Scientist: The target is a CBM6 domain-containing protein from Melissococcus plutonius, possibly a single domain of it: MQLGADQAYGGSVYQEIQLPKGKYHFCLDKNSLGDLDIAKVIIQDGKRKTYEFSLKEKTNGWQTKEWKDIEITSGKAKIGLYVKSKTGGHYLKIDNLSLTKQTDE

The starting binder is a nanobody: EVQLVESGGGLVQPGGSLRLSCAASGFTVRFDGMAWFRQAPGKEREGVSGIHVGLDDTYYADSVKGRFTISSDNAKNTVYLQMNSLRPEDTAVYYCARLTQWWGGGPLGPSVDYWGKGTLVTVSS

This is the structural model for those sequences.
Amino acid sequence: MQLGADQAYGGSVYQEIQLPKGKYHFCLDKNSLGDLDIAKVIIQDGKRKTYEFSLKEKTNGWQTKEWKDIEITSGKAKIGLYVKSKTGGHYLKIDNLSLTKQTDE
Amino acid sequence: EVQLVESGGGLVQPGGSLRLSCAASGFTVRFDGMAWFRQAPGKEREGVSGIHVGLDDTYYADSVKGRFTISSDNAKNTVYLQMNSLRPEDTAVYYCARLTQWWGGGPLGPSVDYWGKGTLVTVSS
């Protein structure tokens, strides 16, 4: 997924999923020029807890980002990606998103 | 359960004003794109206006720019459409919708996952 334009832009996309209760590992690959006004993923455990992960950091090429210990207790999650740039030319590329249940280790 | 409940429709004379409300339950409005659509008799449903609080962004169809204002009250989990300078061609059933996607003040249509039941607005002389 690539988000960017030659002018100011903004966008979001989300998906709601049913999933087993437990702890989750969230991963993605990103490639970013930085200087974004909004760049984040939000994961919501029903109405109980909201996790917000910044994607604003500039990268030098593709980098894998990961977050652990995301607790899902409601049996569902809403996962959203949010990007805004007030100026053009600042892209964010994202690939290989995954939300994987951690084992009890 | 997601529910969208519109209110505020009615009969109004040309040049008049109405304020539509969309009360949302089952989710938090400030994370989502929310929109108003309308459908006049015999016509396709069309996008009117949208708001994404989390992205600080709004959208207006050309036919309503300068006359309609969309807003939200996040504490009440409610989206509003203030309609001023109403015209007979604004007569329609107005629907509140939740959007799964939002792109650059972009089109409203293909990303609706929930619709309200609608509220009728009639503008007649």
């Amino acid at each position: 997924m690539q988000l960017g334009a030659d002018q100011a832009y903004g966008g979001s996309v989300y998906q709601e999923i049913q999933l087993p209760k437990g702890k989750y590992h969230f991963c993605l690959d990103k490639n970013s020029l930085g200087d974004l006004d909004i760049a984040k993923v939000i994961i919501q455990d029903g109405k109980r807890k909201t996790y917000e992960f910044s994607l604003k950091e500039k990268t030098n090429g593709w980098q894998t980002k990961e977050w652990k210990d995301i607790e899902i207790t409601s049996g569902k999650a809403k996962i959203g990606l949010y990007v805004k740039s007030k100026t053009g030319g600042h892209y964010l590329k994202i690939d290989n998103l995954s939300l994987t249940k951690q084992t009890d280790e | 359960e997601v529910q969208l409940v519109e209110s505020g429709g009615g009969l109004v004379q040309p040049g008049g004003s109405l304020r539509l409300s969309c009360a949302a339950s089952g989710f938090t409005v400030r994370f989502d794109g929310m929109a108003w659509f309308r459908q006049a008799p015999g016509k396709e449903r069309e996008g009117v206006s949208g708001i994404h609080v989390g992205l600080d962004d709004t959208y207006y169809a050309d036919s309503v720019k300068g006359r309609f204002t969309i807003s939200s009250d996040n504490a009440k989990n409610t989206v509003y459409l203030q309609m001023n300078s109403l015209r007979p061609e604004d007569t329609a059933v107005y629907y509140c919708a939740r959007l799964t996607q939002w792109w650059g003040g972009g089109p409203l249509g293909p990303s609706v996952d929930y619709w309200g039941k609608g509220t009728l607005v009639t503008v007649s002389s």

Where does it sit?

Colleague: Mostly on beta strands. Numbering each chain sequentially, the binder's CDR3 runs along target residues Gly10 to Tyr14, CDR2 lies by the target's Tyr82 and Lys84, and CDR1 reaches its Ile42, Gln44 and Lys78. All structures and binding changes here are computed, not measured. Each mutant is compared with its parent, the best design so far.

Scientist: What happens to binding when the binder carries glycine in place of Leu55?

Colleague: It is predicted to deteriorate. In CDR2, Leu55 rests against the target's Gly11, Ser12, Ile38 and Tyr82, and its backbone hydrogen-bonds to Lys84. The mutant cannot be placed reliably, but glycine presumably gives up that nonpolar cover and loosens the loop.

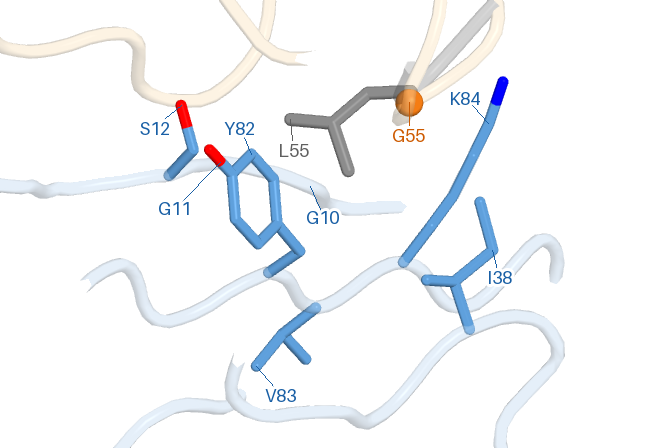
Glycine (orange) in place of Leu55 (gray), with target residues in blue, including Gly11, Ile38 and Tyr82. Dashes in these pictures mark polar contacts in a single prediction; the text goes by what most predictions agree on, which may be fewer bonds.

Scientist: By your best estimate, does alanine in place of Phe31, with arginine in place of Leu55, strengthen, weaken or preserve binding?

Colleague: Weakens it, by this estimate. Phe31 in CDR1 lies against the target's Ile42 and Gln44. Shrinking it while putting a charge at binder position 55 may disrupt two packed patches, but there is no trustworthy model of this complex, and neither replacement can be singled out.

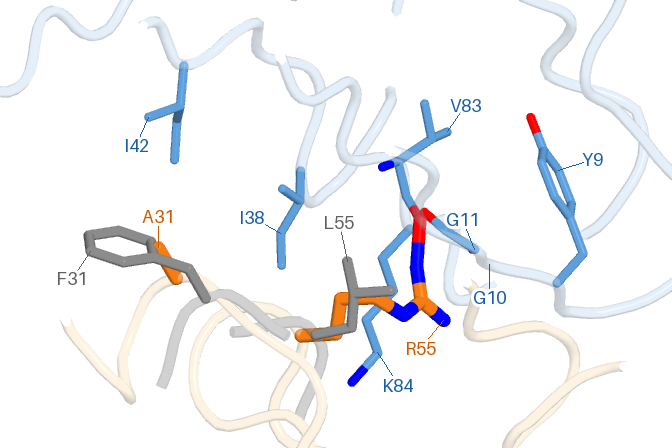
Alanine in place of Phe31 and arginine in place of Leu55, with target Ile38, Ile42 and Lys84.

Scientist: True or false: with glutamate in place of Asp57 and proline in place of Gly105, the mutant binds less tightly than the parent.

Colleague: False; it is predicted to bind far more tightly, and becomes the parent. Neither old residue had a steady contact. The longer Glu57 in CDR2 lies against the target's Lys84, forms a salt bridge with it and hydrogen-bonds to the backbone of Gly10, which binder Leu55 now also touches. Pro105 only grazes target Ala8, though it may stiffen CDR3. Either replacement, or both, could be responsible.

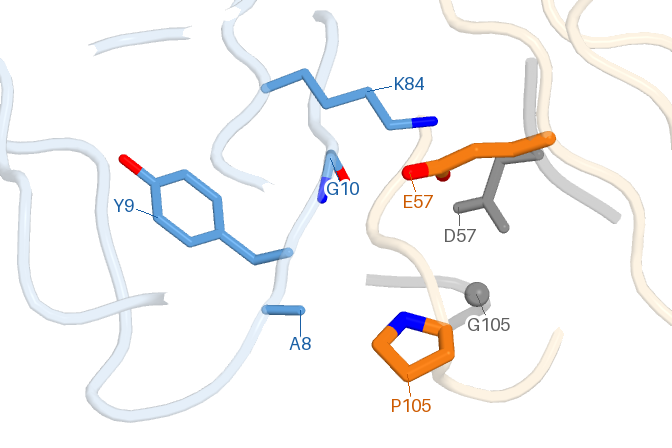
Glutamate in place of Asp57 and proline in place of Gly105, with target Ala8, Gly10 and Lys84.

Scientist: Would glutamate in place of Thr100 hurt how this binder sticks?

Colleague: Yes, it's predicted to hurt. Thr100 in CDR3 leans on the target's Tyr14, and their backbones share a hydrogen bond. Glu100 merely brushes that strand, and CDR2 loses its contacts with target Gly10. A carboxylate may be a poor neighbour for the aromatic ring.

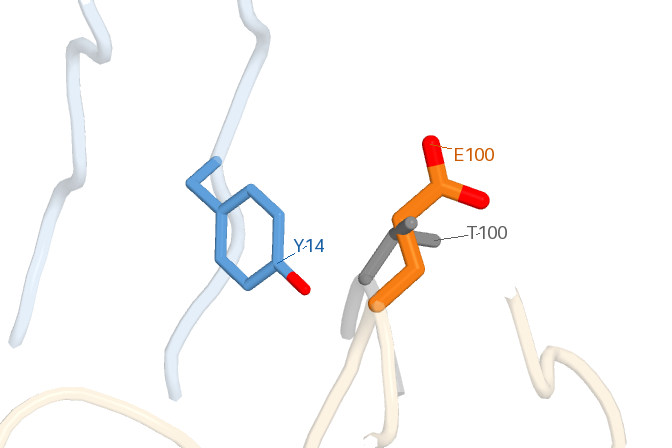
Glutamate in place of Thr100, with target Tyr14.

Scientist: What happens with isoleucine in place of Gly54?

Colleague: Binding is expected to improve, so this is the new parent. Gly54 in CDR2 hardly reached the target's Ile38, whereas isoleucine settles against its Tyr82. Covering that ring seems to outweigh the loss of CDR2's contacts with target Gly10 and of binder Arg98's packing against target Tyr14.

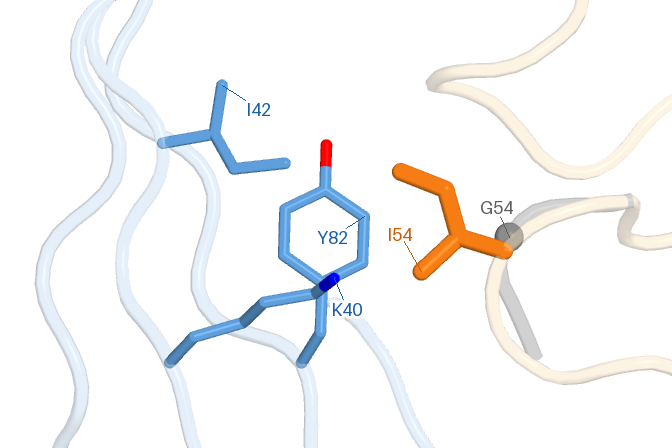
Isoleucine in place of Gly54, with target Lys40, Ile42 and Tyr82.

Scientist: What is your estimate for tyrosine in place of Gly104, together with serine in place of Gly109?

Colleague: Stronger binding, as modelled, and both CDR3 replacements carry forward. Tyr104 keeps the backbone hydrogen bond to the target's Gly10, adds one to the backbone of Tyr9 and lies against both. The binder's Trp103 and Pro105 gain packing there too, although CDR2 loses some. Ser109 has no lasting contact, so tyrosine is the likelier contributor, but this pair cannot establish that.

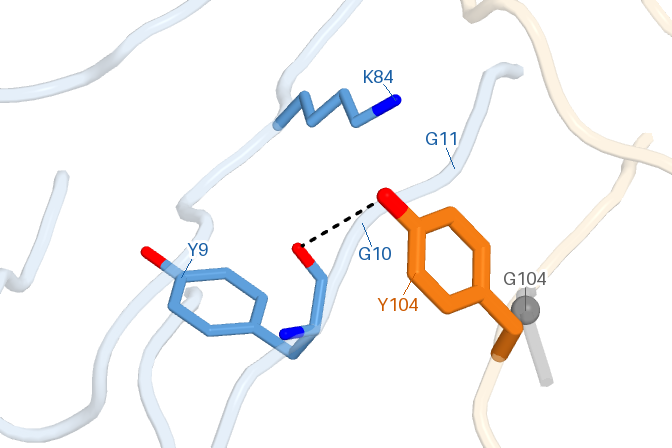
Tyrosine in place of Gly104, with target Tyr9, Gly10, Gly11 and Lys84.

Scientist: True or false: leucine in place of Asp32 makes binding less tight.

Colleague: False; predicted binding is roughly equal, and the parent stays. This CDR1 position trades a salt bridge with the target's Lys78 for packing against its Tyr14. Meanwhile, the backbone of binder Gly26 picks up Lys78, and binder Arg98 loses its hydrogen bond to Tyr14. The changes appear to cancel.

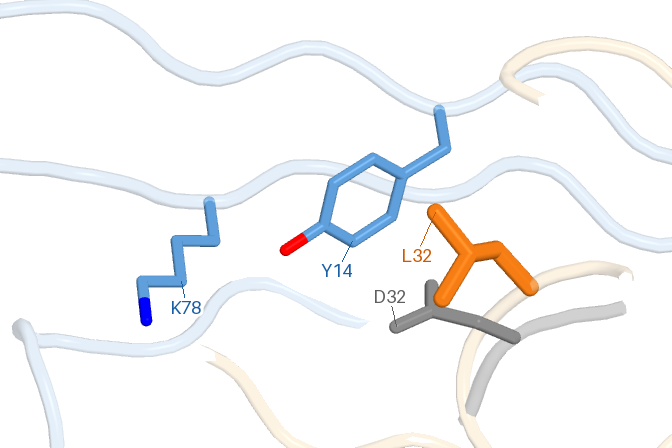
Leucine in place of Asp32, with target Tyr14 and Lys78.

Scientist: Would lysine in place of Trp102 hurt?

Colleague: Yes, binding is predicted to weaken. Both residues make the same backbone hydrogen bond to the target's Ser12, but CDR3 neighbours Arg98 and Thr100 lose their hydrogen bonds to target Tyr14. Gains elsewhere, including a salt bridge from binder Arg30 to target Glu52, apparently fall short. The bulky tryptophan may help hold the loop in shape.

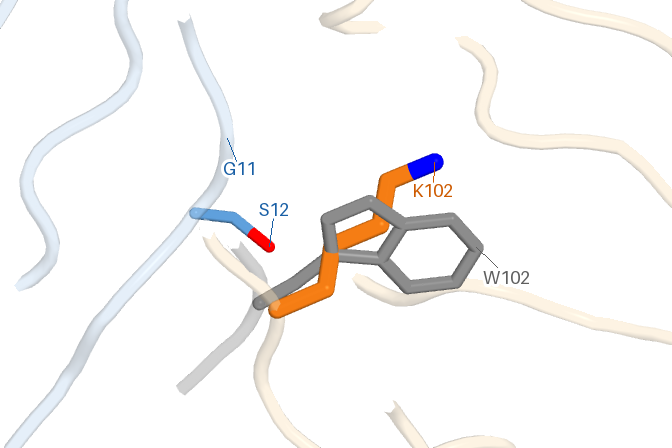
Lysine in place of Trp102, with target Gly11 and Ser12.

Scientist: What happens when the binder carries glutamine in place of Glu57?

Colleague: Predicted binding stays about level, so glutamate remains. Neutral glutamine gives up the salt bridge and only skims the target's Tyr9, Gly10 and Lys84. That suggests the charge pair is dispensable in this parent, and cautions against crediting it with the earlier large gain.

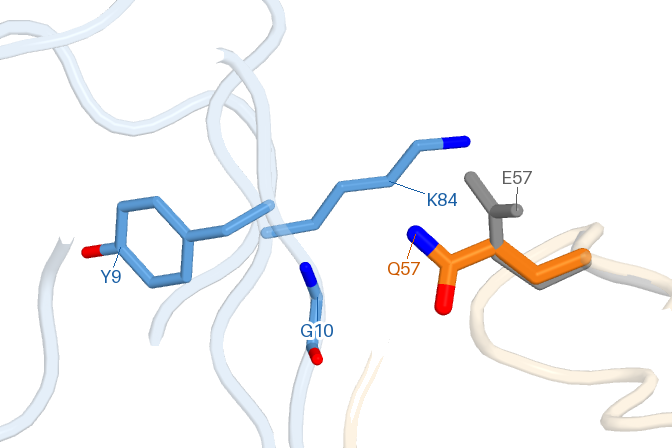
Glutamine in place of Glu57, with target Tyr9, Gly10 and Lys84.

Scientist: Does glycine in place of Asp32, with glutamate in place of Thr100, strengthen, weaken or preserve binding?

Colleague: Weakens it, by this estimate. Gly32 loses the salt bridge to target Lys78. Glu100 keeps the backbone hydrogen bond to target Tyr14 this time, but again lacks threonine's packing. Glutamate was unfavorable alone, so it may explain much of this result.

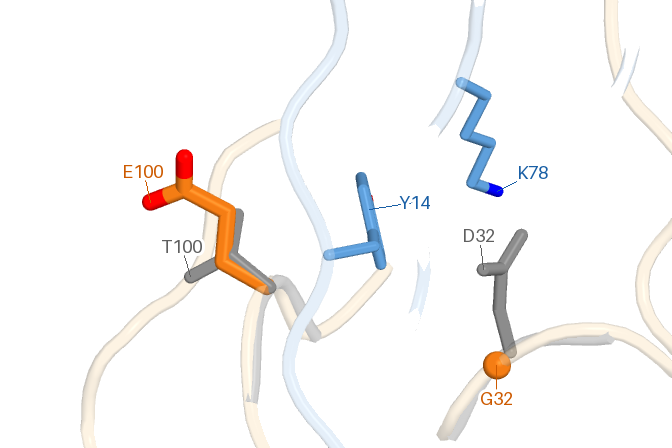
Glycine in place of Asp32 and glutamate in place of Thr100, with target Tyr14 and Lys78.

Scientist: True or false: valine in place of Phe27, plus phenylalanine in place of Leu55, loosens binding.

Colleague: True, and the predicted loss is large. In CDR1, either residue at position 27 scarcely meets target Lys47. Phe55 touches more of the target than leucine did, including Val83 and Lys84, while binder Glu57 loses its salt bridge. Those contacts don't explain so large a drop. The ring might crowd CDR2, or valine might leave CDR1 poorly supported.

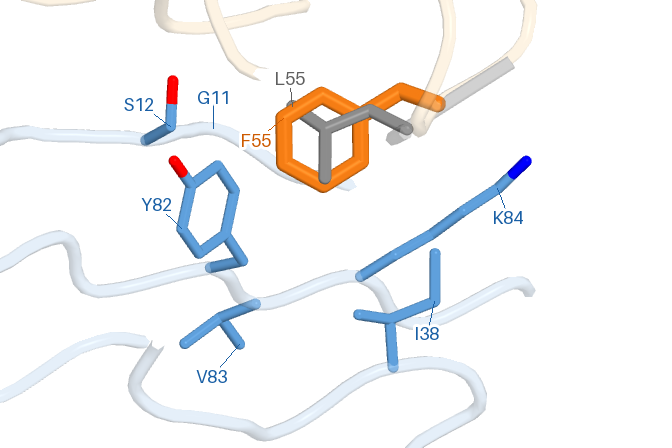
Phenylalanine in place of Leu55, with target Ile38, Tyr82, Val83 and Lys84.

Scientist: Would phenylalanine in place of Tyr104, with threonine in place of Asp113, hurt?

Colleague: No, little effect is predicted, and the parent stays. In CDR3, Phe104 loses the hydrogen bond to the target's Tyr9 but still covers Tyr9 and Gly10, and also meets Gly11 and Lys84. Thr113 hydrogen-bonds to target Tyr14 as aspartate did. At binder position 104, the ring seems to matter more than the hydroxyl.

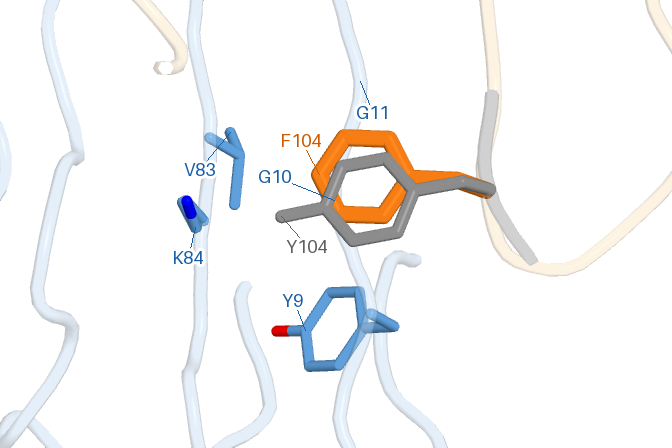
Phenylalanine in place of Tyr104, with target Tyr9, Gly10, Gly11 and Lys84.

Scientist: What happens with glycine in place of both Ile54 and Tyr104?

Colleague: Binding is computed to deteriorate. These positions lose their packing against the target's Tyr82, Tyr9 and Gly10, and binder Trp103 loses much of its hold on the strand. Ser109 is still present, so it apparently cannot stand in for the two larger side chains.

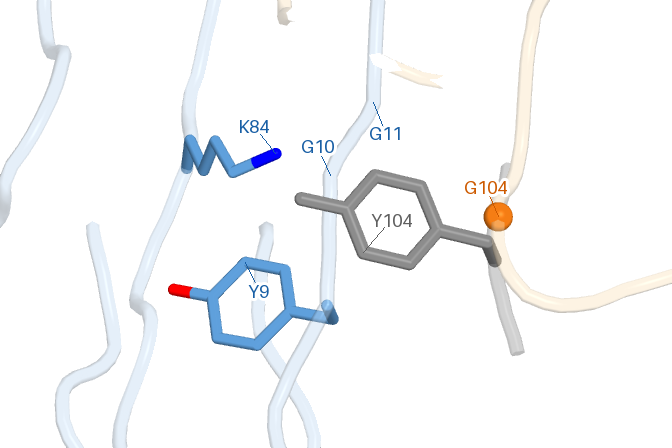
Glycine in place of Tyr104, with target Tyr9, Gly10, Gly11 and Lys84.

Scientist: Could you estimate the effect of valine in place of Ile54?

Colleague: It preserves binding, by this estimate, and isoleucine stays. Valine is one carbon smaller but still reaches the target's Tyr82, which binder Leu55 now also contacts. A modest branched side chain seems sufficient.

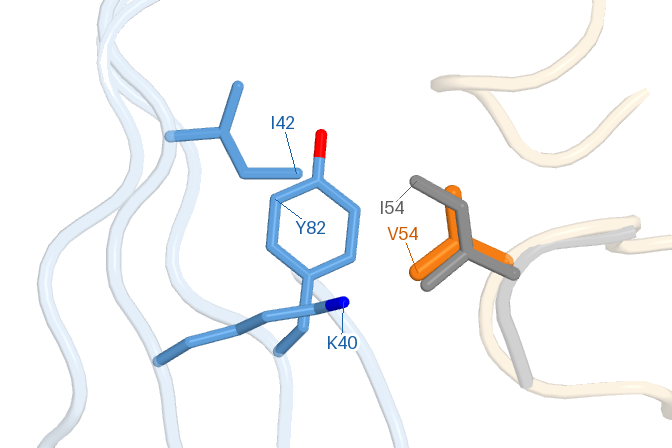
Valine in place of Ile54, with target Lys40, Ile42 and Tyr82.

Scientist: True or false: with tryptophan in place of Leu99, the mutant binds less tightly than the parent.

Colleague: True, according to the prediction. Either residue at this CDR3 position makes only glancing contact with the target's Tyr14, and binder Arg98 even gains packing there. The contacts offer no explanation; perhaps the larger ring fits poorly within the binder.

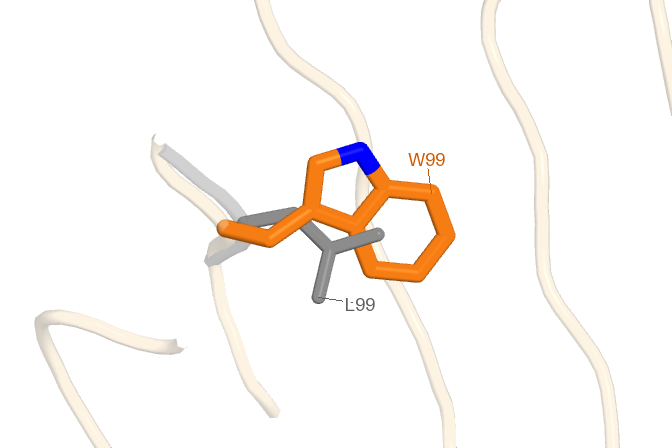
Tryptophan in place of Leu99, with no target residue close enough to be drawn.

Scientist: Would leucine in place of both Asp56 and Thr100 hurt?

Colleague: No real effect is expected, and neither is kept. In CDR2, position 56 loses its backbone hydrogen bond to target Lys84. Leu100 retains both the backbone bond and the packing with target Tyr14, which suggests that threonine's hydroxyl is not essential.

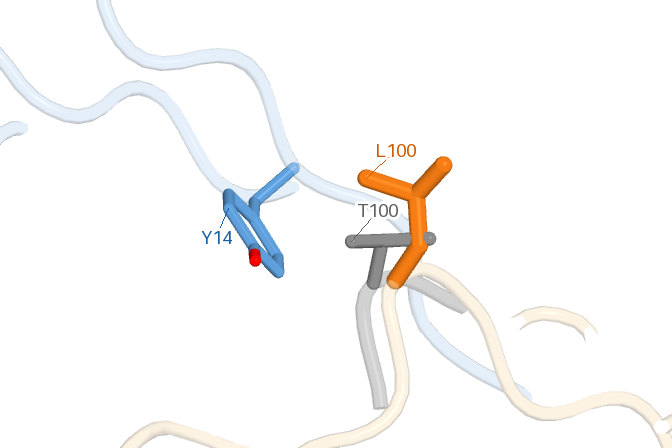
Leucine in place of Thr100, with target Tyr14.

Scientist: What happens with tyrosine in place of Ile54 and arginine in place of Thr100?

Colleague: Modelled binding stays about level, so the parent stands. Tyr54 still covers the target's Tyr82, and also touches its Ile42 and hydrogen-bonds to its Lys40. Arg100 keeps threonine's contacts with target Tyr14 and adds a hydrogen bond to that backbone. The cost of stripping water from these polar groups may offset the new bonds.

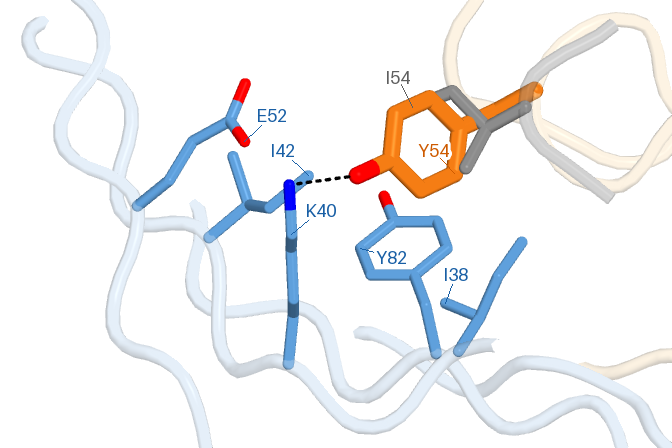
Tyrosine in place of Ile54, with target Lys40, Ile42 and Tyr82.

Scientist: Which design is best overall?

Colleague: The one with isoleucine in place of Gly54, glutamate in place of Asp57, tyrosine in place of Gly104, proline in place of Gly105 and serine in place of Gly109. Its interface is modelled with confidence, and it is predicted to bind far better than the starting design: EVQLVESGGGLVQPGGSLRLSCAASGFTVRFDGMAWFRQAPGKEREGVSGIHVILDETYYADSVKGRFTISSDNAKNTVYLQMNSLRPEDTAVYYCARLTQWWYPGPLSPSVDYWGKGTLVTVSS

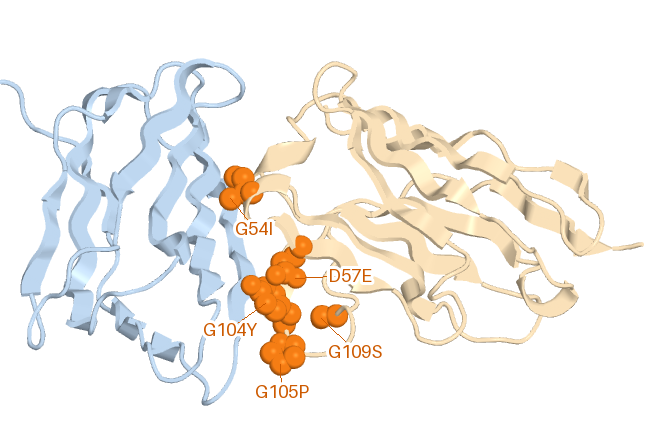
The final complex, with the target pale blue, the binder pale orange and side chains that differ from the start as orange spheres.

Scientist: So what does this target want from a binder?

Colleague: The predictions favor a CDR3 whose backbone pairs with the target's Gly10, Ser12 and Tyr14, with side chains covering that strand. On the binder, that means an aromatic ring at 104, tryptophans at 102 and 103, and a residue at 100 that packs against target Tyr14, as threonine, leucine and arginine do. They also favor Glu57 and Pro105 as a pair, though glutamine serves about equally at 57.

Around the target's Tyr82, they favor isoleucine or valine at binder position 54, leucine at 55, and probably keeping Phe31. Binder position 32 accepts aspartate or leucine. They argue against glycine at 55, glutamate at 100, lysine at 102 and tryptophan at 99, and, less certainly, against arginine or phenylalanine at 55, which appear only in double mutants.